The starting design is an antibody Fv that sits on a cyanobacterial DUF433 domain-containing protein, with CDR-H3 against a hydrophobic patch and the surrounding loops meeting charged residues.

Target: MTHQELETQLLALTPTEKAEAIQILTQTLNQGSYRITKTPGVCGSEACIANTRIPIWLLVESRRLGITEAQLLNDYPHISAADLVNAWAYANAHPEEIAAAIDKNEAA

Starting design: VH: QVQLVQSGAEVKKPGASVKVSCKASGYTFTNNRMHWVRQAPGQGLEWMGYIIPKYGRTKYNEKFKGKATMTSDTSASTAYMELSSLRSDDTAVYYCARALPLIFALDYWGQGTTVTVSS VL: DIVMTQSPSTLSASVGDRVTITCKASQSSDFFLAWYQQKPGKAPKLLISDTSRLRSGVPSRFSGSGSGTEFTLTISSLQPDDFATYFCQQLDYRGSTFGQGTKLEIK

In silico complex, binder last:
């Protein structure tokens, strides 16, 4: 399907159909290859970006320290913007888990 | 460009203390952990610990708890490491090194500070 | 603590040789693995992070691999500038240890 064909189809939708299409596309993007996993023996079984050893608490901590998303994406080209969106969504949904992980990993 | 500049060489007697400084430039000092690594003459590298300058929080290698004290001054973009009760086996080169945010590796190193402890 | 054991301790080789340095961890754990080059009187230089990620400006003749407890640094064709001491390092939120080093000497 070409860009023009897709655009034509989307512009022909009613307002209700456009809202449904946005909802479907948003769900698909959230469920595709962008996953947060807890795997025994990986990241100490803590939540991390799928197929990486990057725990969500470390991303949250890096953001707290002042590292921007632009810096992360430039420095770590194997991490996508969608990975960061999913990580932030996970952290917002599990605030006590992430705070506890930061405290555990930074205890002196 | 990132640069870490350490204080000059020190000669100390047993029982004294020394404070090594590490001034950072070319990046936002509070964005990264700062590590300290020592190297005794003719020996390998030994990890001592790190500080998180934004919060002043530290993590020490157990071997150096009570021996080393890591601090920072964020207004001066400078990390410090103090060694107390010096002994001759504390003679070494001491490095500061910046850690990458997500993947713990030490991407920029200071030039090293030689501390010599002799009676 | 995770002990990192490098082999060999000293390696003699000629320009153009392919060499491999091995680093073995005392236990499998969720840590990051880095390789450093150090020349006499100089600070270490980061070559490779996260087992195999070559740092910007490091020649492509350097490569890293491994998983679990066994990791390798390979130099595909030695150059005169490559004669140095090489260290592996494991690092995570719990702490870090370095291997004892491998001195790469001209044959």
């Amino acid at each position: 399907m070409t860009h023009q064909e897709l655009e034509t189809q989307l512009l022909a939708l009613t307002p209700t159909e456009k809202a449904e299409a946005i909802q479907i596309l948003t769900q698909t993007l959230n469920q595709g290859s962008y996953r947060i996993t807890k795997t025994p023996g990986v990241c100490g079984s803590e939540a991390c970006i799928a197929n990486t050893r990057i725990p969500i608490w470390l991303l949250v901590e890096s953001r707290r320290l002042g590292i921007t998303e632009a810096q992360l994406l430039n420095d770590y080209p194997h991490i996508s913007a969608a990975d960061l969106v999913n990580a932030w969504a996970y952290a917002n949904a599990h605030p006590e888990e992430i705070a506890a992980a930061i405290d555990k990993n930074e205890a002196a | 460009q990132v640069q870490l500049v350490q204080s000059g060489a020190e000669v100390k007697k047993p029982g004294a203390s020394v404070k090594v400084s590490c001034k950072a430039s070319g990046y936002t000092f509070t964005n990264n952990r700062m590590h300290w690594v020592r190297q005794a003459p003719g020996q390998g590298l030994e990890w001592m610990g790190y500080i998180i300058p934004k919060y002043g929080r530290t993590k020490y290698n157990e071997k150096f708890k009570g021996k080393a004290t890591m601090t920072s001054d964020t207004s001066a973009s400078t990390a410090y490491m103090e060694l107390s009760s010096l002994r001759s086996d504390d003679t070494a080169v001491y490095y500061c090194a910046r850690a990458l945010p997500l993947i713990f590796a030490l991407d920029y190193w200071g030039q090293g500070t030689t501390v010599t402890v002799s009676s | 603590d995770i002990v990192m054991t490098q082999s060999p301790s000293t390696l003699s080789a000629s320009v153009g040789d392919r060499v491999t340095i091995t680093c073995k961890a005392s236990q499998s754990s969720d840590f990051f693995l880095a390789w450093y080059q150090q020349k006499p009187g100089k600070a270490p230089k980061l070559l490779i992070s996260d087992t195999s990620r070559l740092r910007s400006g490091v020649p492509s003749r350097f490569s890293g691999s491994g998983s679990g407890t066994e990791f390798t640094l390979t130099i595909s064709s030695l150059q005169p500038d490559d004669f140095a001491t090489y260290f592996c390092q494991q690092l995570d939120y719990r702490g870090s240890t370095f291997g004892q080093g491998t001195k790469l000497e001209i044959k």

Numbering is sequential along each chain. All structures and changes in binding are predicted, not measured. Each step edits the best design so far, called the parent sequence.

Step 1 changes heavy-chain Asn31 to Phe, Tyr50 to Asn and Arg57 to Tyr, and light-chain Asp30 to Leu. The first two touch target Ile67 and, faintly, Asn105; the others form salt bridges with target Glu106 and Arg53. The variant is dropped, with far worse predicted binding. It cannot be placed reliably, but losing two salt bridges is a plausible cause.

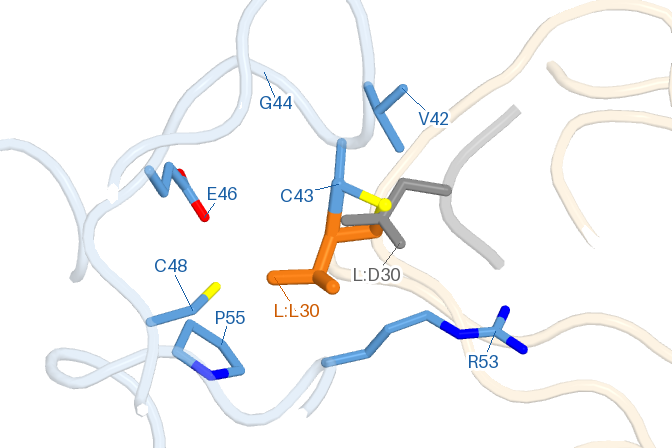
Light-chain Asp30 to Leu, old side chain gray and new orange, with target residues including Val42, Cys43 and Arg53 in blue. Here and below, any dashes link polar atoms that lie close in one sampled model; a bond that most other predictions lack is treated as absent in the text.

Step 2 changes heavy-chain Ile52, against target Leu65 and Glu106, to His, and light-chain Phe32, against target Arg53, to Gln. In summary, the prediction is a large setback. No dependable pose emerges; both edits put polar groups where nonpolar packing may matter.

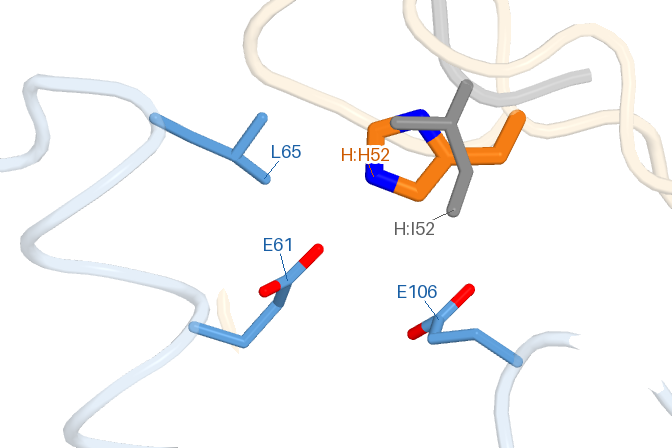
Heavy-chain Ile52 to His, with target Glu61, Leu65 and Glu106.

Step 3 puts Asn at both heavy-chain Leu100, which grazes target Tyr76, and light-chain Arg53, which grazes target Pro77 and His78. With this pair, predicted binding gets far worse. The pose is uncertain, and such faint original contacts do not explain the loss.

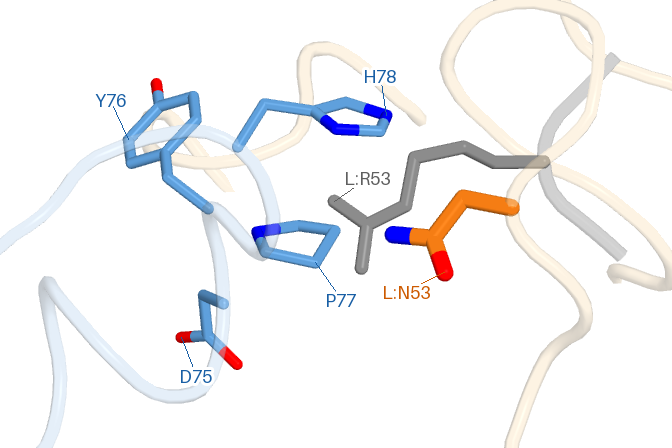
Light-chain Arg53 to Asn, with target Asp75 through His78.

Step 4 changes heavy-chain Thr30 to Met, Asn31 to Ser and Leu100 to Phe, and light-chain Arg53 to Ser. Only heavy-chain Asn31, against target Ile67, makes more than glancing contact. Against this variant, the parent sequence remains the better predicted binder. Without a reliable pose, the cause is unresolved.

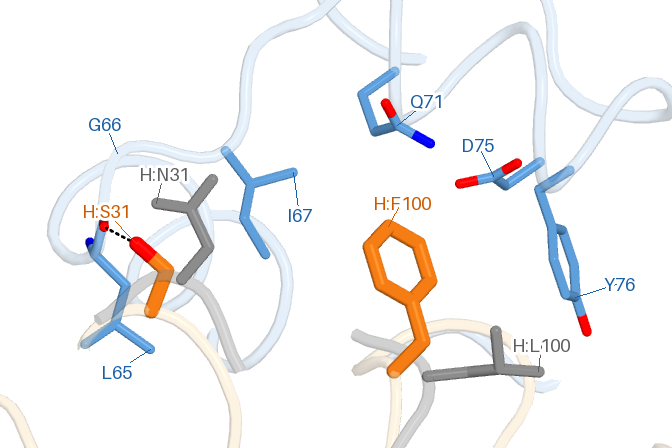
Heavy-chain Asn31 to Ser and Leu100 to Phe, with target Ile67 and Tyr76.

Step 5 changes heavy-chain Thr58 to Tyr, Lys59 to Trp and Phe104 to Val, and light-chain Tyr93 to Ser. The first two meet the target's C-terminus; the two original aromatics cover target Leu58, Trp57 and Asn105. The variant is dropped as a worse predicted binder. Its placement is unclear, though removing both rings may cost packing.

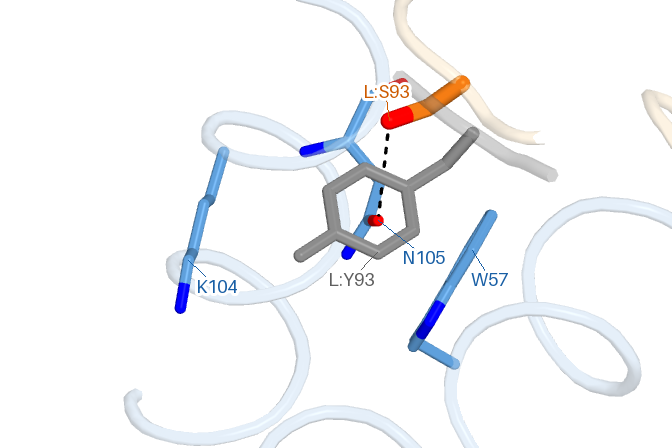
Light-chain Tyr93 to Ser, with target Trp57 and Asn105.

Step 6 changes heavy-chain Arg33 to Lys, Arg57 to Leu, Leu100 to Met and Leu102 to Ile. The arginines pair with target Glu106, the first also with Glu61. Heavy-chain Leu100 skims target Tyr76, while heavy-chain Leu102 nestles among target Leu58, Leu59, Leu72 and Tyr76. The computed result is a large setback. No pose is trustworthy; charge pairing and hydrophobic fit may both suffer.

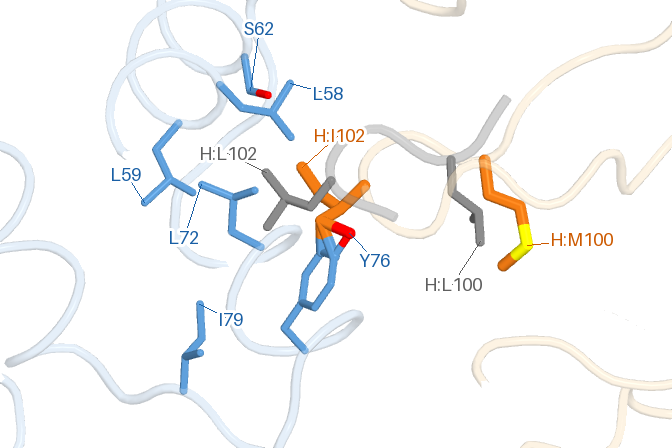
Heavy-chain Leu102 to Ile and Leu100 to Met, with target Leu58, Leu72 and Tyr76.

Step 7 changes light-chain Asp30 to Tyr and Phe32 to Trp. Both contact target Arg53, and the aspartate also engages target Val42 through Gly44. Here, predicted binding stays about where it was, and neither edit is kept. The tyrosine hydrogen-bonds to the target Arg53 backbone and the tryptophan adds target Pro55 and Leu58, perhaps offsetting the lost salt bridge.

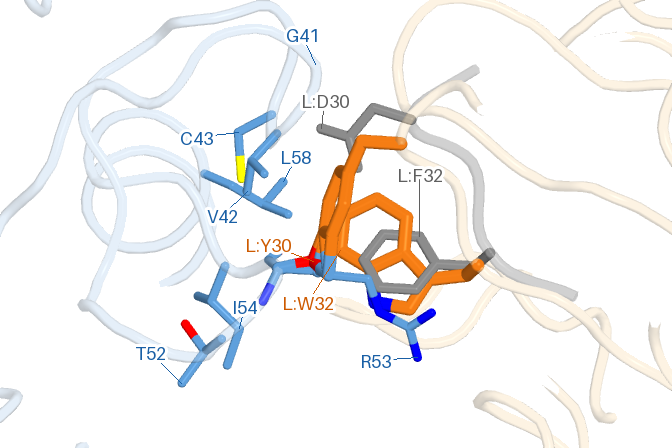
Light-chain Asp30 to Tyr and Phe32 to Trp, with target Val42, Arg53 and Leu58.

Step 8 changes heavy-chain Asn31, against target Ile67, to Thr, and light-chain Tyr93, against target Trp57 and Asn105, to Leu. With these edits, the parent sequence is outperformed in predicted binding and replaced. The threonine adds target Gly66, the leucine keeps only target Trp57, and heavy-chain Leu102 gains target Ile54. Broader heavy-chain packing may explain the gain.

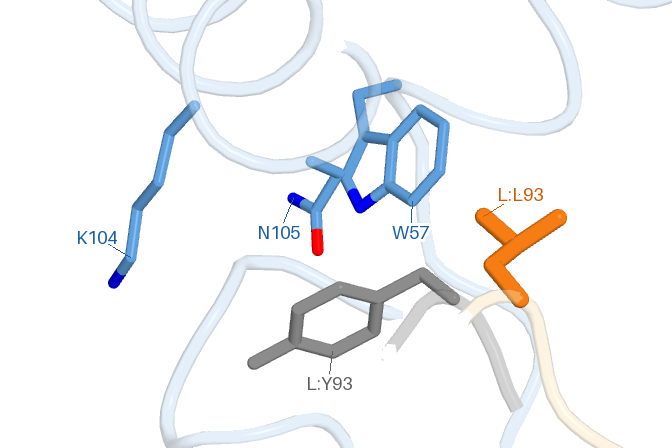
Light-chain Tyr93 to Leu, with target Trp57 and Asn105.

Step 9 changes heavy-chain Thr31 to Phe, Tyr55 to Trp, Lys59 to Tyr and Pro101 to Leu. The lysine hydrogen-bonds to the target Ala108 backbone; the others cover target Leu65 through Ile67, and Tyr76. The variant is dropped, being predicted to bind far worse. Its pose is doubtful, and four bulkier side chains may crowd the interface.

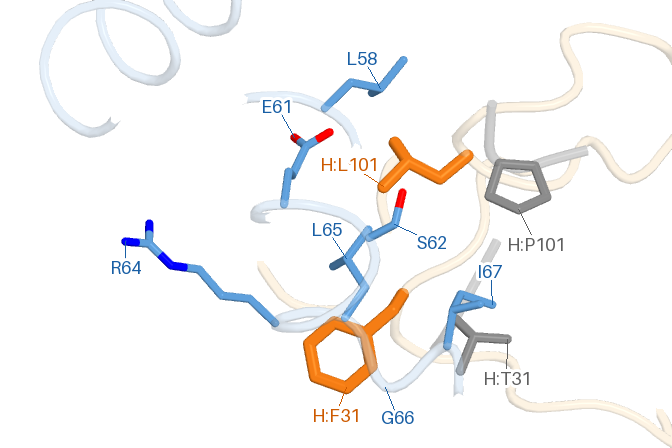
Heavy-chain Pro101 to Leu and Thr31 to Phe, overlaid on the parent sequence's pose, with target Leu65, Gly66 and Ile67.

Step 10 changes heavy-chain Ile103, against target Tyr76, to Thr, and light-chain Thr51, which lacks steady contact, to Asp. In summary, the prediction is an improvement, and both edits are kept. The new threonine retains its neighbour, while light-chain Asp51 takes over the salt bridge to target Arg53 from light-chain Asp50, possibly with better geometry.

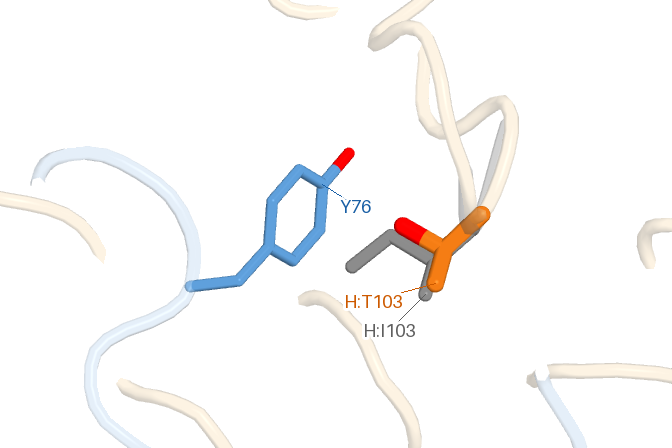
Heavy-chain Ile103 to Thr, with target Tyr76.

Step 11 changes heavy-chain Thr31, against target Gly66 and Ile67, to Met, and heavy-chain Ile52, against target Leu65, to His. With this pair, modelled binding gets worse. The methionine reaches target Leu65, but the histidine only brushes it and heavy-chain Tyr55 leaves it for target Glu61 and Glu106. Backbone hydrogen bonds to the target are also lost, suggesting an unseated CDR-H2.

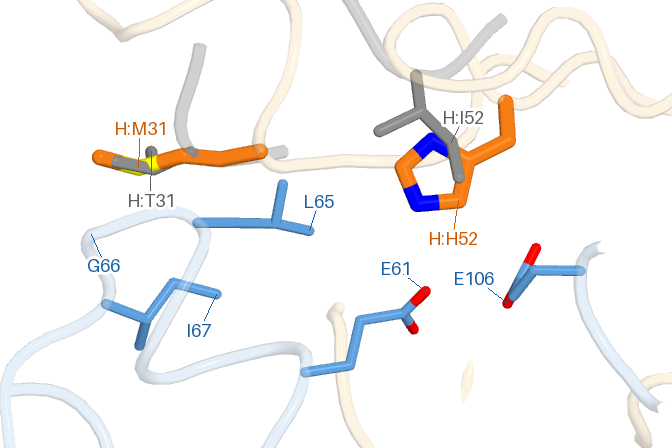
Heavy-chain Thr31 to Met and Ile52 to His, with target Glu61, Leu65 and Ile67.

Step 12 changes heavy-chain Asn32 to His, and light-chain Phe32 to His, Leu33 to Val and Leu93 to Tyr. In order, the old residues meet target Ile67 faintly, Arg53, nothing steadily, and Trp57. The parent sequence is outperformed in the prediction, and all four edits carry forward. The histidines rest against target Ile67 and Arg53, the restored tyrosine hydrogen-bonds to target Asn105, and heavy-chain Thr103 gains hydrogen bonds to target Tyr76. These polar contacts probably help, though no edit is isolated.

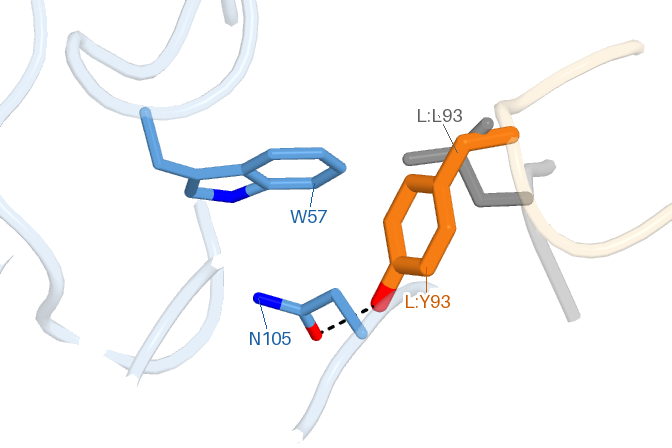
Light-chain Leu93 to Tyr, with target Trp57 and Asn105.

Step 13 changes heavy-chain Lys54 to Glu, and light-chain Asp30 to Ile, His32 to Tyr and Asp51 to Arg. The first two hydrogen-bond to the target backbone at Arg64 and Cys43; the others engage target Arg53. The variant is dropped, with far worse computed binding. Those hydrogen bonds and the salt bridge to target Arg53 vanish, plausibly in part through the charge reversals.

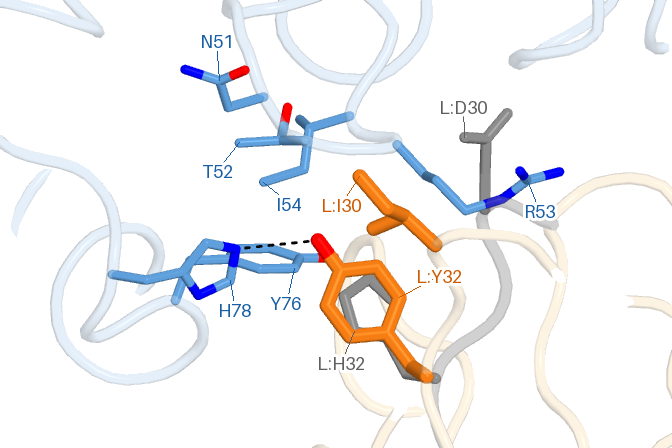
Light-chain Asp30 to Ile and His32 to Tyr, the old binder overlaid on the new pose, with target Thr52, Arg53 and Ile54.

Step 14 changes heavy-chain Ile52 to Val and Leu100 to Ile, and light-chain Asp50 to Asn and Arg53 to Gly. The first touches target Leu65; the rest border target Asp75 through Pro77. The predicted result is a setback. The valine keeps its contact, but the glycine makes none and heavy-chain Pro101 and Leu102 lose interactions with target Tyr76, which may loosen that region.

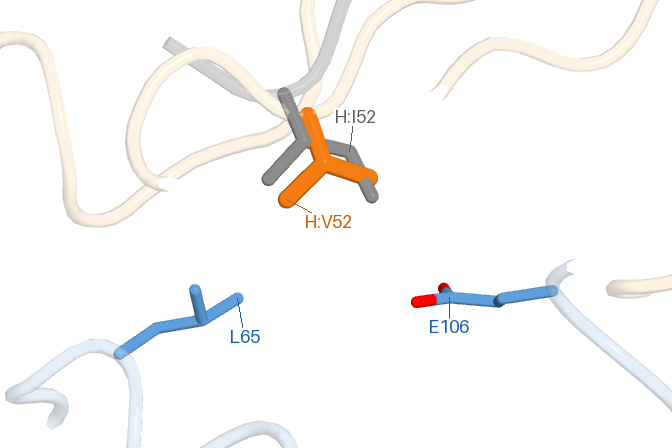
Heavy-chain Ile52 to Val, with target Leu65 and Glu106.

Step 15 changes heavy-chain Thr31 to Ser, and light-chain Phe31 to Gly, Arg53 to Asn and Leu91 to Ala. In order, these meet target Gly66 and Ile67; Arg53; Asp75 and Pro77; and nothing steadily. Here, predicted binding gets better, and the edits are kept. The serine's contacts fade, but the glycine and asparagine preserve their predecessors' hydrogen bonds. Heavy-chain Thr103 gains target Ile54, and light-chain Asp30 gains target Val42 and Arg53. Smaller side chains may let the loops settle closer.

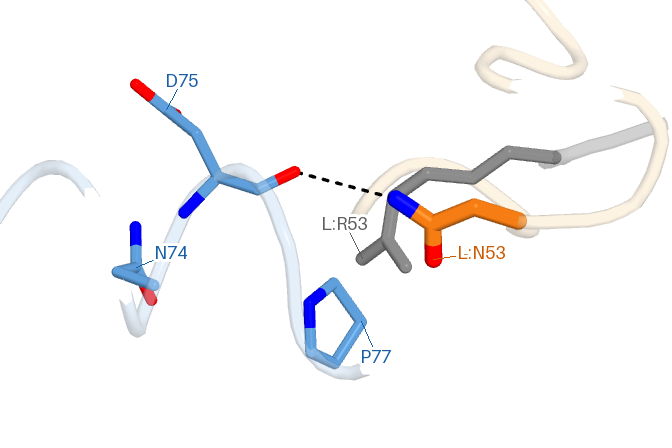
Light-chain Arg53 to Asn, with target Asn74, Asp75 and Pro77.

Step 16 changes light-chain Ser29, which brushes target Arg53, to Gly, and light-chain Ser52, without steady contact, to Thr. The parent sequence is roughly matched in predicted binding and stays. Contacts are unchanged, as expected of peripheral positions.

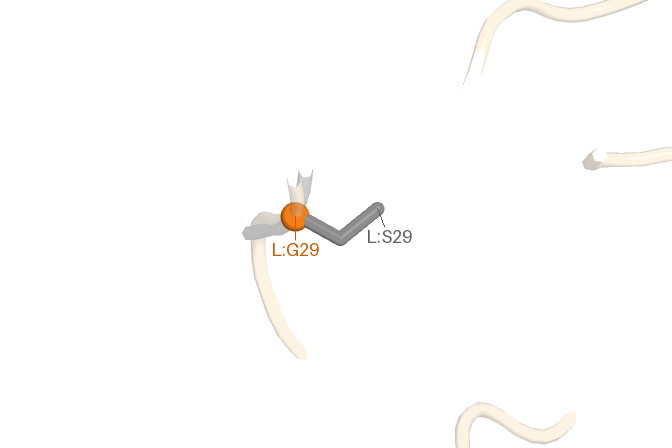
Light-chain Ser29 to Gly, with no target residue close enough to draw.

Step 17 changes heavy-chain Thr30 to Gln, Leu102 to Val and Phe104 to Met, and light-chain Asn53 to Gly. The threonine grazes target Leu65, the leucine and phenylalanine occupy the hydrophobic patch, and the asparagine meets target Asp75 and Pro77. The variant is dropped for worse predicted binding. The valine misses target Leu72 and Tyr76, the methionine only skims target Leu58, and the glycine loses contact, suggesting an underfilled interface.

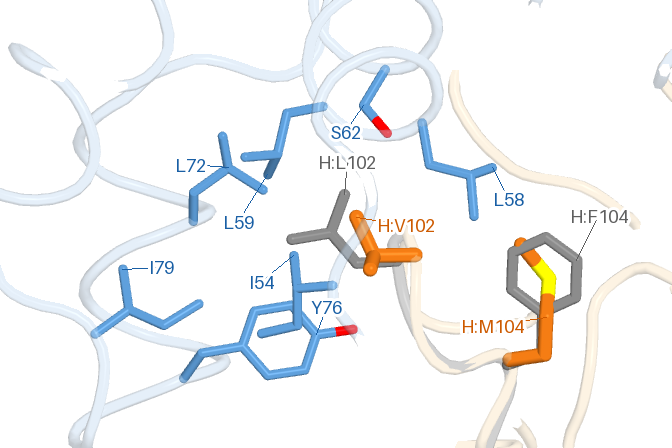
Heavy-chain Leu102 to Val and Phe104 to Met, with target Leu58, Leu72 and Tyr76.

Step 18 changes heavy-chain Lys59 to Asn and Leu100 to Tyr, and light-chain His32 to Gln and Asp50 to Thr. In order, these touch target Asn105 faintly; Asp75; Arg53; and Tyr76 and His78. In summary, the prediction is a large setback. The new tyrosine meets target Tyr76, but the glutamine hardly reaches target Arg53, the other two lose contact, and heavy-chain Thr103 loses a hydrogen bond to target Tyr76. A disrupted polar network is a likely cause.

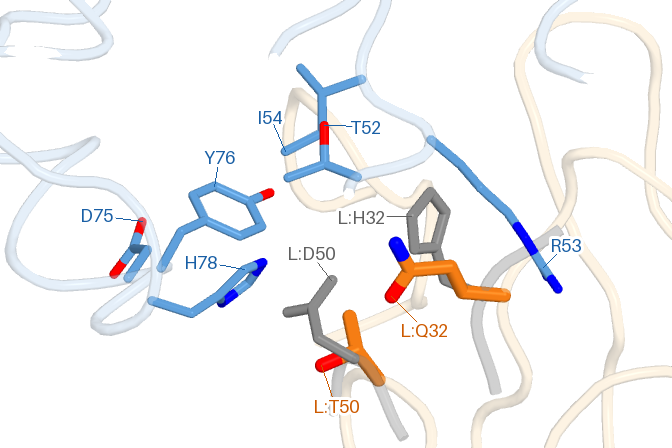
Light-chain His32 to Gln and Asp50 to Thr, with target Arg53, Tyr76 and His78.

The best design comes from step 15, building on steps 8, 10 and 12, and is predicted to bind far better than the start, with a confidently modelled interface.

Final design: VH: QVQLVQSGAEVKKPGASVKVSCKASGYTFTSHRMHWVRQAPGQGLEWMGYIIPKYGRTKYNEKFKGKATMTSDTSASTAYMELSSLRSDDTAVYYCARALPLTFALDYWGQGTTVTVSS VL: DIVMTQSPSTLSASVGDRVTITCKASQSSDGHVAWYQQKPGKAPKLLISDDSNLRSGVPSRFSGSGSGTEFTLTISSLQPDDFATYFCQQADYRGSTFGQGTKLEIK

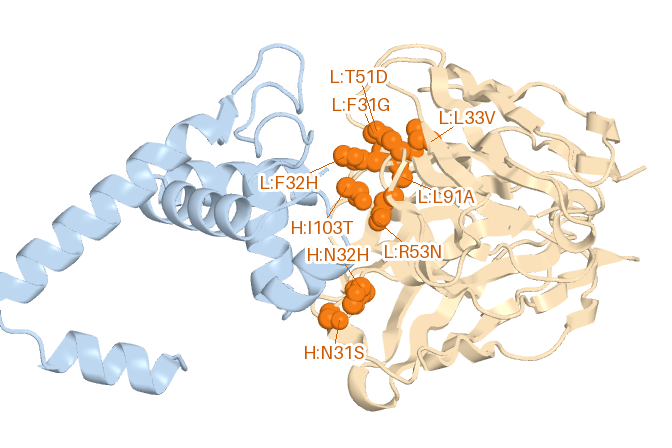
The final complex, target pale blue and binder pale orange, with side chains that differ from the start as orange spheres.

The predictions favor a hydrophobic centre with a polar rim, although grouped edits leave each preference an inference. Heavy-chain Pro101, Leu102 and Phe104 cover the patch around target Ile54, Leu58, Leu59, Leu72 and Tyr76, where heavy-chain Thr103 adds a small hydrogen-bonding side chain. Target Leu65 suits aliphatic heavy-chain Ile52, and target Glu61 and Glu106 suit basic heavy-chain Arg33. Target Arg53 favors an acid at light-chain position 51 and a hydrogen-bonding ring such as light-chain His32. Light-chain Tyr93 offers a ring and a hydroxyl to target Trp57 and Asn105, and light-chain Asn53 offers an amide to the target Asp75 backbone. The predictions disfavor combinations that strip or reverse interface charges, shrink heavy-chain Leu102 or Phe104, replace heavy-chain Ile52 or Leu100, or put glycine at light-chain position 53.